The target is a helicase-associated domain-containing protein from Attheya septentrionalis, possibly just one domain of it.

Target sequence: MTPHNDVAWNHKLAELLAFKEVHGHTNVQRRNGSLGQWVMTQRRQYKMFRQENHTHLNQERINALNNVGFEWQIDKKTIRGWDDRFNELVVFKEGHGHTNVPQKDGPLGRWVSTQRRHYRFFKEGEDSQLTQERMDRLNQLEFEWSLKKSPSPSGSTERSDFQNN

Its site spans helices and loops, with many arginines and some aromatic side chains. The binder is an 81-residue minibinder with three helices.

Starting design: SKTERAIKRAERIIKELKKKAEDEQSFEIISDMEWALKRIKKLAEKYKGKPLPKSLQRYFDYFMELAGDFSEYNGIPNPFQ

This is the structural model for those sequences.
Amino acid sequence: MTPHNDVAWNHKLAELLAFKEVHGHTNVQRRNGSLGQWVMTQRRQYKMFRQENHTHLNQERINALNNVGFEWQIDKKTIRGWDDRFNELVVFKEGHGHTNVPQKDGPLGRWVSTQRRHYRFFKEGEDSQLTQERMDRLNQLEFEWSLKKSPSPSGSTERSDFQNN
Amino acid sequence: SKTERAIKRAERIIKELKKKAEDEQSFEIISDMEWALKRIKKLAEKYKGKPLPKSLQRYFDYFMELAGDFSEYNGIPNPFQ
């Protein structure tokens, strides 16, 4: 057994514990850099271990991950409901003064973008996941339904001036 | 029919993308794709034997956008390219 492989693995476990201390969970996303990639690798290796295939995961490492509450399976029960996401947005607004969570920031940012898409469905007369109650709650937060993004280099909208002149 | 084939293709795409879903954001996109497909199926049944509404294409467009979002997020080929 080569000790340096155990050292590198244990350094990543320590990073996971530090993540847990800050975030309260071990569900590191792909966008969280090398730690996110490492977490996904552990899940893939666990699947191989359960199938009795070749894997670098052993019982000692499985026990170590279990001791920190590591989530081996991601499924529909890990998806936050609308109310949970709304409460996260309330906290975000309290800390930042606005509701424009960047889509790249993770699930809350993606959830915000999804609300804007379904608002477009609603305005077009289509079925939407947004109810009147949900729209009212977002409006009470002064939610921005239309995001004003930085102009893209190629995407500037040419505006007709005939209405203004 | 063309719509039935498109629905079957969409079902296969969801099945294949689910195999690559390994975090919460990936499963949220899958859940949104499933929502869109459910609406497509409802419209296809409601307008069986009738001219299809333009809204059917809008739900297909959303589904394809979501598949692209999933593919970009996970670094895999877009199933519609």

All structures and outcomes here come from computed models of the complex, not from measurements. Each round mutates the best design so far, the incumbent, and is compared with it. Target residues are labelled as such; all others are the binder's.

Problem: In helix 3, what follows from S to E at position 55, Y to F at 59 and E to V at 65?

Solution: Predicted affinity decreases sharply, and the starting design stays. The variant cannot be placed reliably, so explanations are inferences. F59 lacks the hydroxyl for Y59's hydrogen bond to the backbone of target D127, V65 cannot keep the salt bridge to target R117, and E55 might repel target E126.

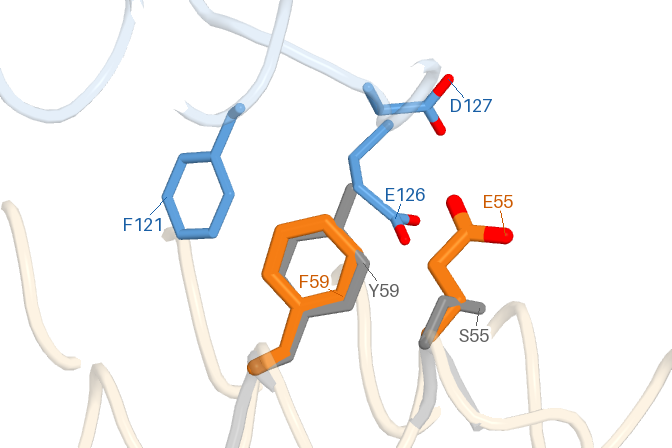
Y59F and S55E laid onto the earlier pose near target F121, E126 and D127, with old side chains gray, new ones orange and target residues blue. Throughout, dashed lines are the polar contacts of just the one model drawn; the discussion ignores those that don't recur across predictions.

Problem: How does the binder fare with E to A at loop position 22, plus R to D at 58 and Y to F at 73 in helix 3?

Solution: It is inferior by the score and is dropped. A22 gives up salt bridges to target R30 and R44. R58 paired with target E126, whereas D58 sits near the like charge of target E124, and F73 only grazes target R30. Poorer charge matching may be responsible.

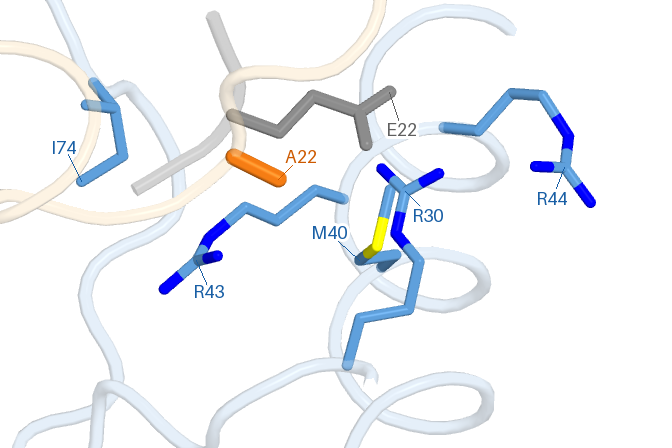
E22A beside target R30, M40, R43 and R44.

Problem: What about F to L at position 27 and I to Y at 29 in helix 2, with Y to D at 62 in helix 3?

Solution: Computed binding goes far down, leaving no trustworthy pose and the incumbent unchanged. F27 rested on target I74, D75 and I79, I29 on target R110, and Y62 on target R117 and F121. Removing two of these packing rings plausibly costs too much nonpolar contact.

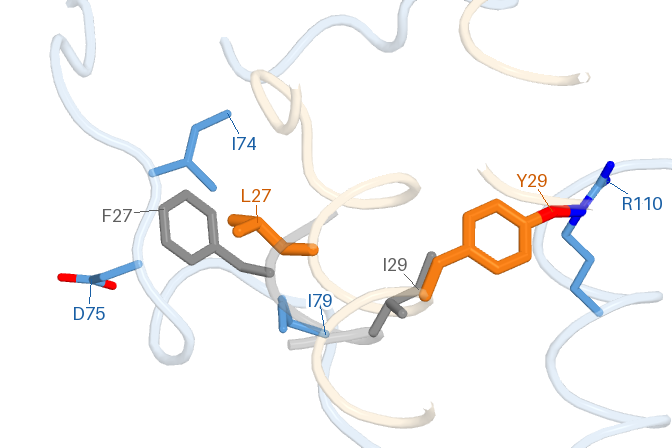
F27L and I29Y near target I74, D75, I79 and R110.

Problem: What happens with D to L at loop position 23, I to W at 29 and E to Q at 65?

Solution: The set is predicted to impair binding and is discarded. L23 loses the aspartate's hydrogen bond to the backbone of target R30, and neutral Q65 merely brushes target R117. W29 still lies against target R110, so the lost polar contacts seem likelier causes.

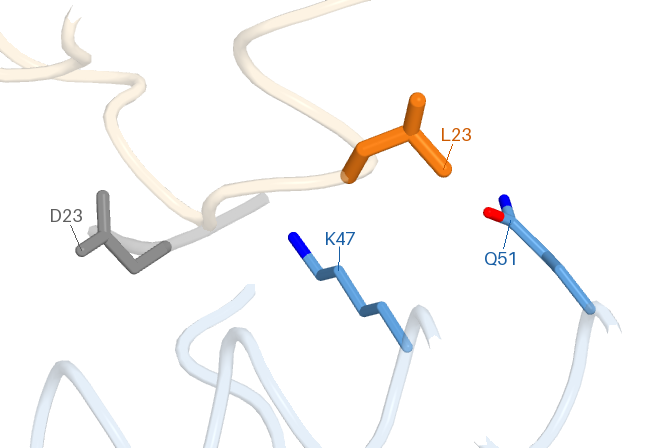
D23L near target K47 and Q51, with the old binder laid onto the new pose.

Problem: Within helix 2, what comes of E to Q at position 24, E to R at 28, W to Q at 35 and R to N at 39?

Solution: They are predicted to be severely damaging, so the incumbent stands. No dependable pose emerges. E24 had bridged to target R80 and R85, E28 to target R85, and W35 had covered target H118, F121 and D127 through Q129. Losing both acids and the broad ring probably weakens two patches at once.

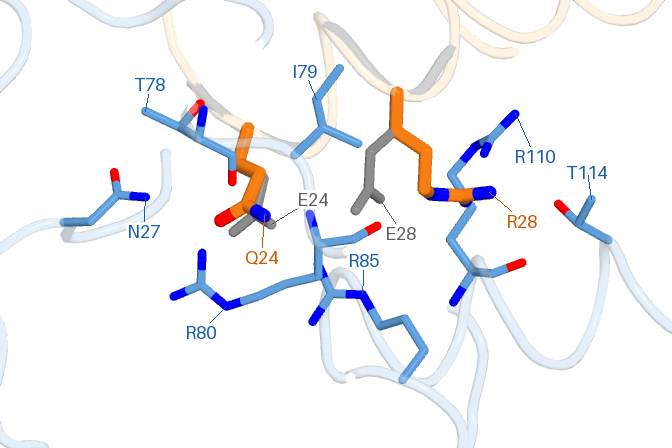
E24Q and E28R laid onto the earlier pose near target I79, R80, R85 and R110.

Problem: How does helix 3 respond to F to Y at position 60, Y to F at 62 and E to D at 65?

Solution: Predicted affinity increases, and all three carry forward. F62 keeps the packing against target R117 and F121, the shorter D65 keeps the salt bridge to target R117, and Y60 has no regular partner. The essential chemistry survives, but these contacts do not explain the gain.

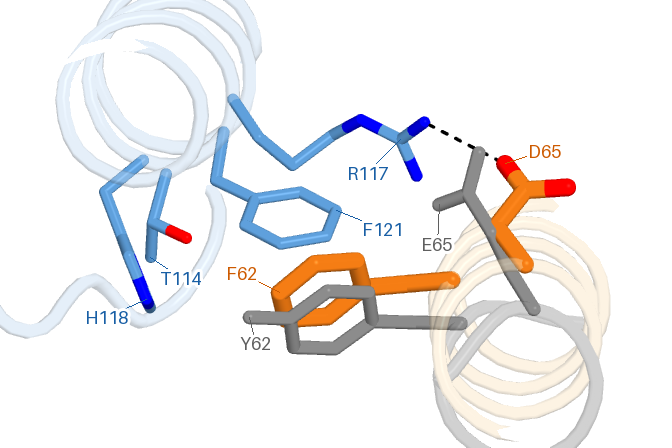
Y62F and E65D beside target R117, H118 and F121.

Problem: What results from Q to E at position 25 and R to Q at 39 in helix 2, with L to P at loop position 52?

Solution: This variant is superior by the score and becomes the incumbent. E25 retains a backbone hydrogen bond to target Q29 and adds a salt bridge to target R31, while P52 newly rests against target F162. Together these may outweigh the salt bridge to target D127 that Q39 gives up.

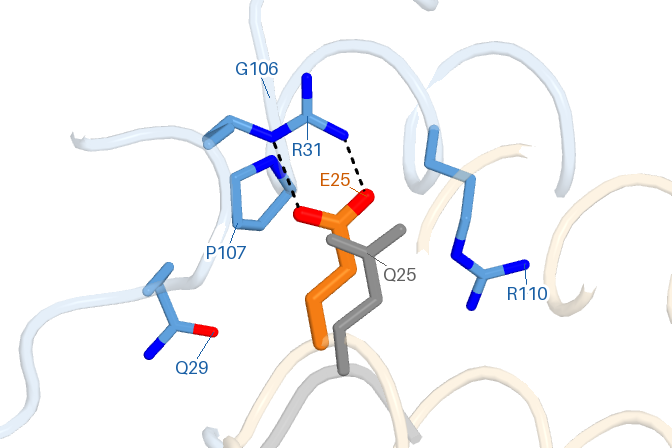
Q25E near target Q29, R31, P107 and R110.

Problem: What is the effect of T to V at position 3 in helix 1, F to Y at 27 and E to S at 72 in helix 3?

Solution: The trio is predicted to be advantageous and is kept. T3 hardly reached target F162, but V3 packs against it, as K2 now does. Y27 holds on to target I74 and I79, and S72 makes no lasting contact. A nonpolar valine plausibly suits the target's ring, though its contribution is not isolated.

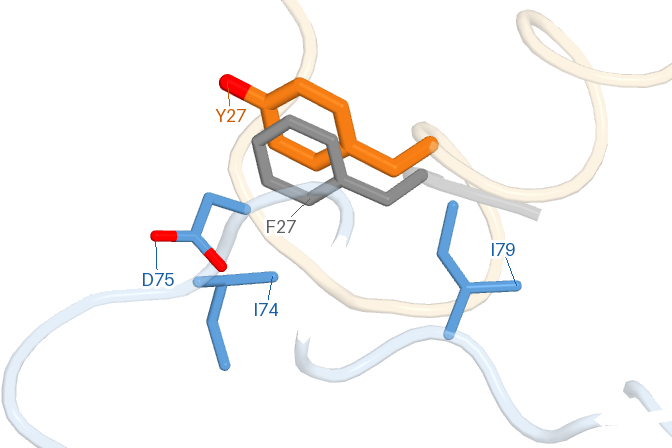
F27Y beside target I74, D75 and I79.

Problem: Where do E to K at position 25, W to E at 35 and S to E at 55 lead?

Solution: Predicted affinity falls steeply, no reliable pose is found, and the incumbent remains. K25 reverses a charge that paired with target R110. E35 replaces the large ring with an acid near target D127, and E55 replaces a hydrogen-bond partner of target E126. Repulsion and lost packing could both contribute.

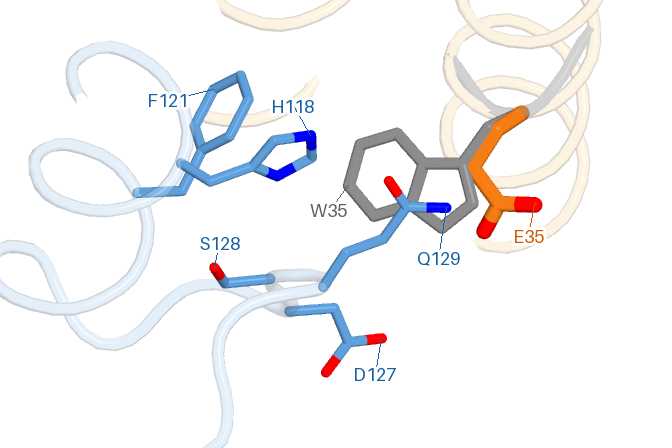
W35E laid onto the earlier pose near target H118, F121 and D127 through Q129.

Problem: Consider R to K at position 12 in helix 1, with F to D at 62, M to K at 64 and D to E at 69 in helix 3. What follows?

Solution: The variant is far inferior by the score and is set aside. D62, K64 and E69 do form salt bridges, to target R117, D161 and R110 respectively. However, D65 loses target R117, E25 loses its bridge to target R110, and W35 leaves target F121. The new acids seem to displace existing pairings, and aspartate probably replaces a packing ring poorly.

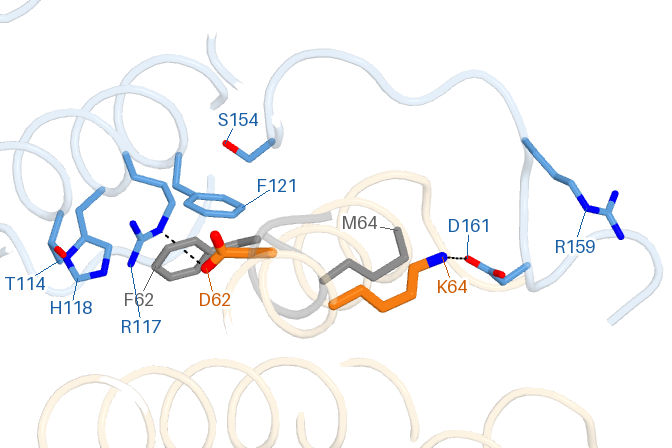
F62D and M64K near target R117, F121, R159 and D161.

Problem: What do M to Q at position 64, D to A at 65 and N to R at 74 do in helix 3?

Solution: Computed binding goes down, so none is retained. Q64 loses methionine's packing on target R159, and A65 cannot bridge to target R117. R74 trades a hydrogen bond with target R30 for packing that brings two positive charges together, a likely penalty.

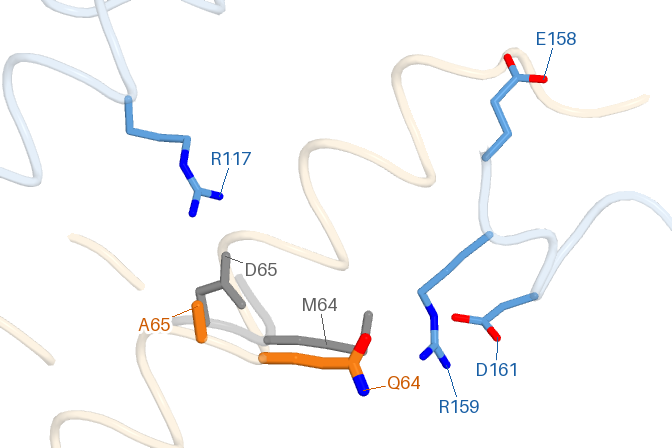
M64Q and D65A near target R117, R159 and D161.

Problem: How about E to W at position 22, with E to I at 25 and E to D at 34 in helix 2?

Solution: These are predicted to impair binding greatly, and the incumbent holds. W22 and I25 keep some packing, but the three positions lose their salt bridges to target R44, R110 and K76 respectively. The binder shifts, and helix 1 lets go of target F162, suggesting effects well beyond the mutated residues.

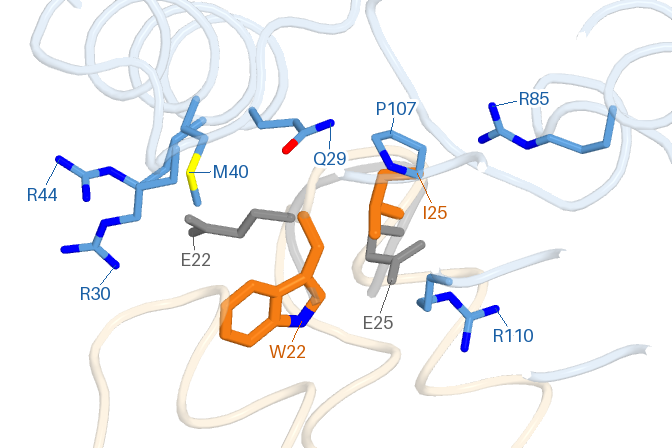
E22W and E25I near target M40, R44, P107 and R110.

Problem: What changes with R to E at position 9 in helix 1, E to Y at 22 and D to L at 61 in helix 3?

Solution: Predicted affinity decreases, and the variant is dropped. Y22 lies against target M40, R44 and K47 but forfeits the salt bridge to target R44. E9 loses arginine's pairing with target E158, and L61 makes only slight contact. The added packing apparently fails to compensate.

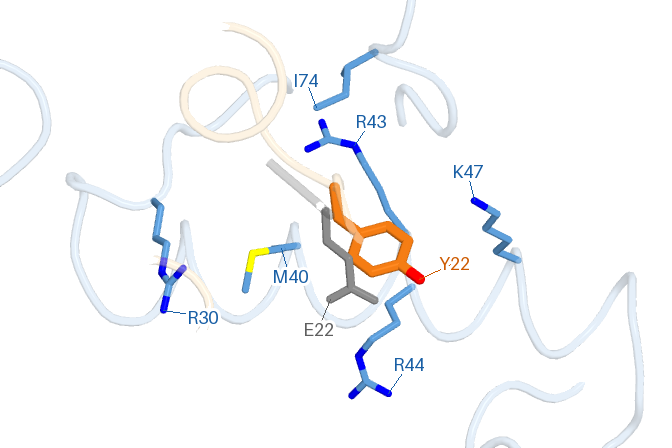
E22Y beside target M40, R44 and K47.

Problem: What comes of E to K at position 22, S to N at 31 and I to V at 40 in helix 2, and S to A at 71 in helix 3?

Solution: They are predicted to improve binding, and all four join the incumbent. K22 abandons target M40 and R44, so those contacts appear dispensable. N31 grazes target I79, while V40 and A71 have no regular partners. Any benefit may be indirect: E25 gains a salt bridge to target R85, Y27 moves from target I74 to K76, and P53's backbone hydrogen-bonds to target Q163.

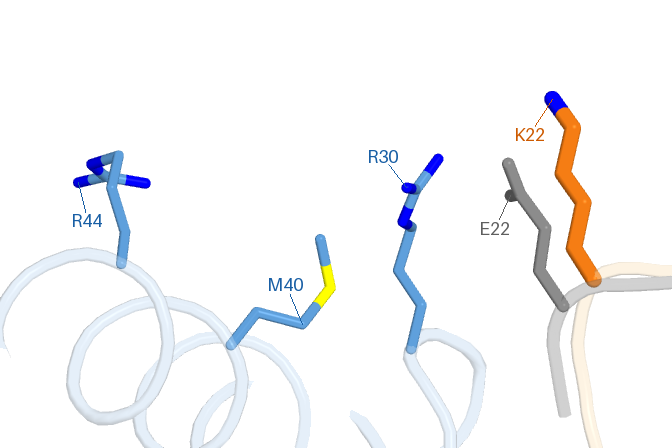
E22K near target R30, M40 and R44.

Problem: How does the design take I to R at position 29 and K to Q at 42 in helix 2, with Y to F at 73?

Solution: Computed binding goes down heavily, leaving the incumbent in place. Where I29 offered target R110 a neutral surface, R29 presents a like charge, which probably repels it. Q42 loses the salt bridge to target D127, and position 73 moves from target R31 to R110 as the pose shifts.

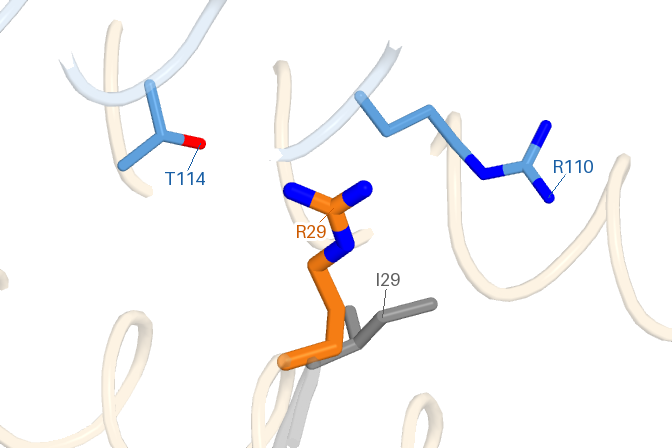
I29R beside target R110 and T114.

Problem: What follows from N to I at position 31, W to Q at 35, Q to F at 57 in helix 3 and M to Y at 64?

Solution: The combination is predicted to be highly damaging and is not kept. It yields no credible pose, like both earlier variants lacking W35, which suggests that ring matters, though it never changes alone. F57 also lacks the amide with which Q57 hydrogen-bonded to the backbone of target S160 and F162.

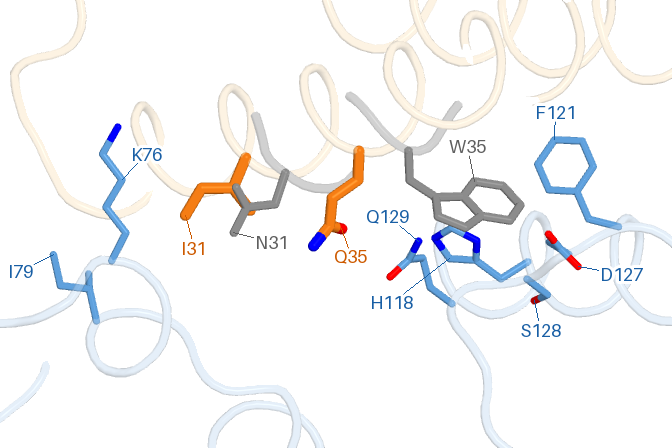
W35Q and N31I near target I79, H118, F121 and D127.

Problem: What happens with R to K at position 9, Y to L at 59 and P to Y at loop position 79?

Solution: Predicted affinity drops markedly, so the incumbent stays. K9 remains positive yet loses the salt bridge to target E158. L59 still meets target F121 but not the backbone of target D127, and Y79 finds no partner. Arginine's reach and tyrosine's hydroxyl may both matter.

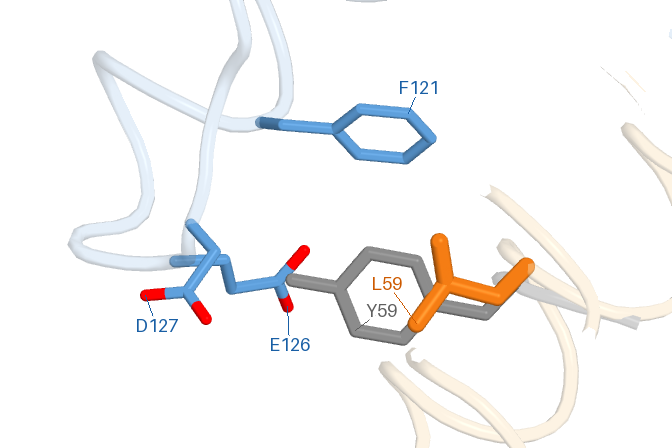
Y59L near target F121, E126 and D127.

Problem: What is the result of E to D at position 28, D to T at 65 and Y to R at 73?

Solution: The variant is inferior by the score and is discarded. E28 bridged to target R85 and R110, but D28, seemingly too short, scarcely reaches them. T65 swaps salt bridges to target R117 and R159 for a hydrogen bond to the former, and R73 loses the packing on target R31.

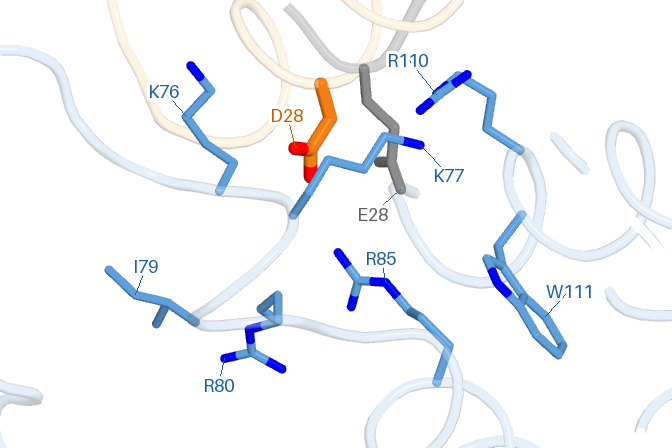
E28D near target I79, R85 and R110.

The best design overall combines the mutations of rounds 6, 7, 8 and 14. Its predicted binding is far stronger than the starting design's, and its interface is modelled with confidence.

Final design: SKVERAIKRAERIIKELKKKAKDEESYEIINDMEWALKQVKKLAEKYKGKPPPKSLQRYYDFFMDLAGDFASYNGIPNPFQ

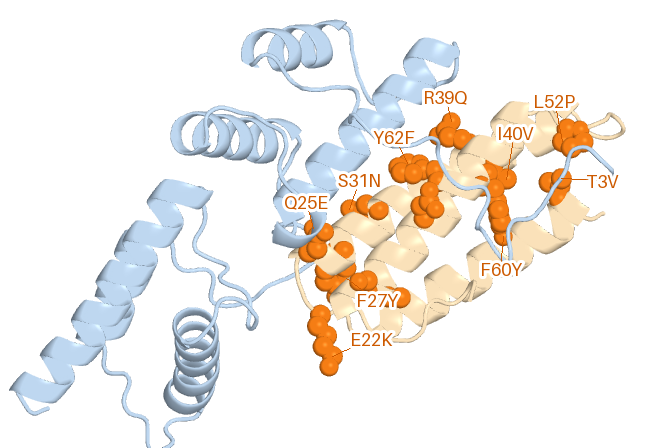
The whole final complex, with the target pale blue, the binder pale orange and side chains that differ from the start as orange spheres.

Mutations always came in groups, so each position's role is inferred. The predictions favor acids facing the target's arginines: E24 at target R80, E25 and E28 at target R85 and R110, D32 at target R110, and aspartate or glutamate at 65 facing target R117. Positive side chains suit the target's acids, with R9, K42 and R58 meeting target E158, D127 and E126 respectively.

They also favor aromatic packing around target F121, from W35, Y59 and a ring at 62, with Y59 hydrogen-bonding to the target's backbone. Position 27 suits a ring against target I79, and 29 a nonpolar side chain against target R110. V3, P52 and Y60 gather around target F162, and Q57 bonds to the backbone there.

The predictions disfavor positive charges at 25, 28 or 29, acids at 55, 58 or 62, a neutral residue at 65, a shorter acid at 28, and small polar replacements for W35. They do not reward extra salt bridges that displace existing ones.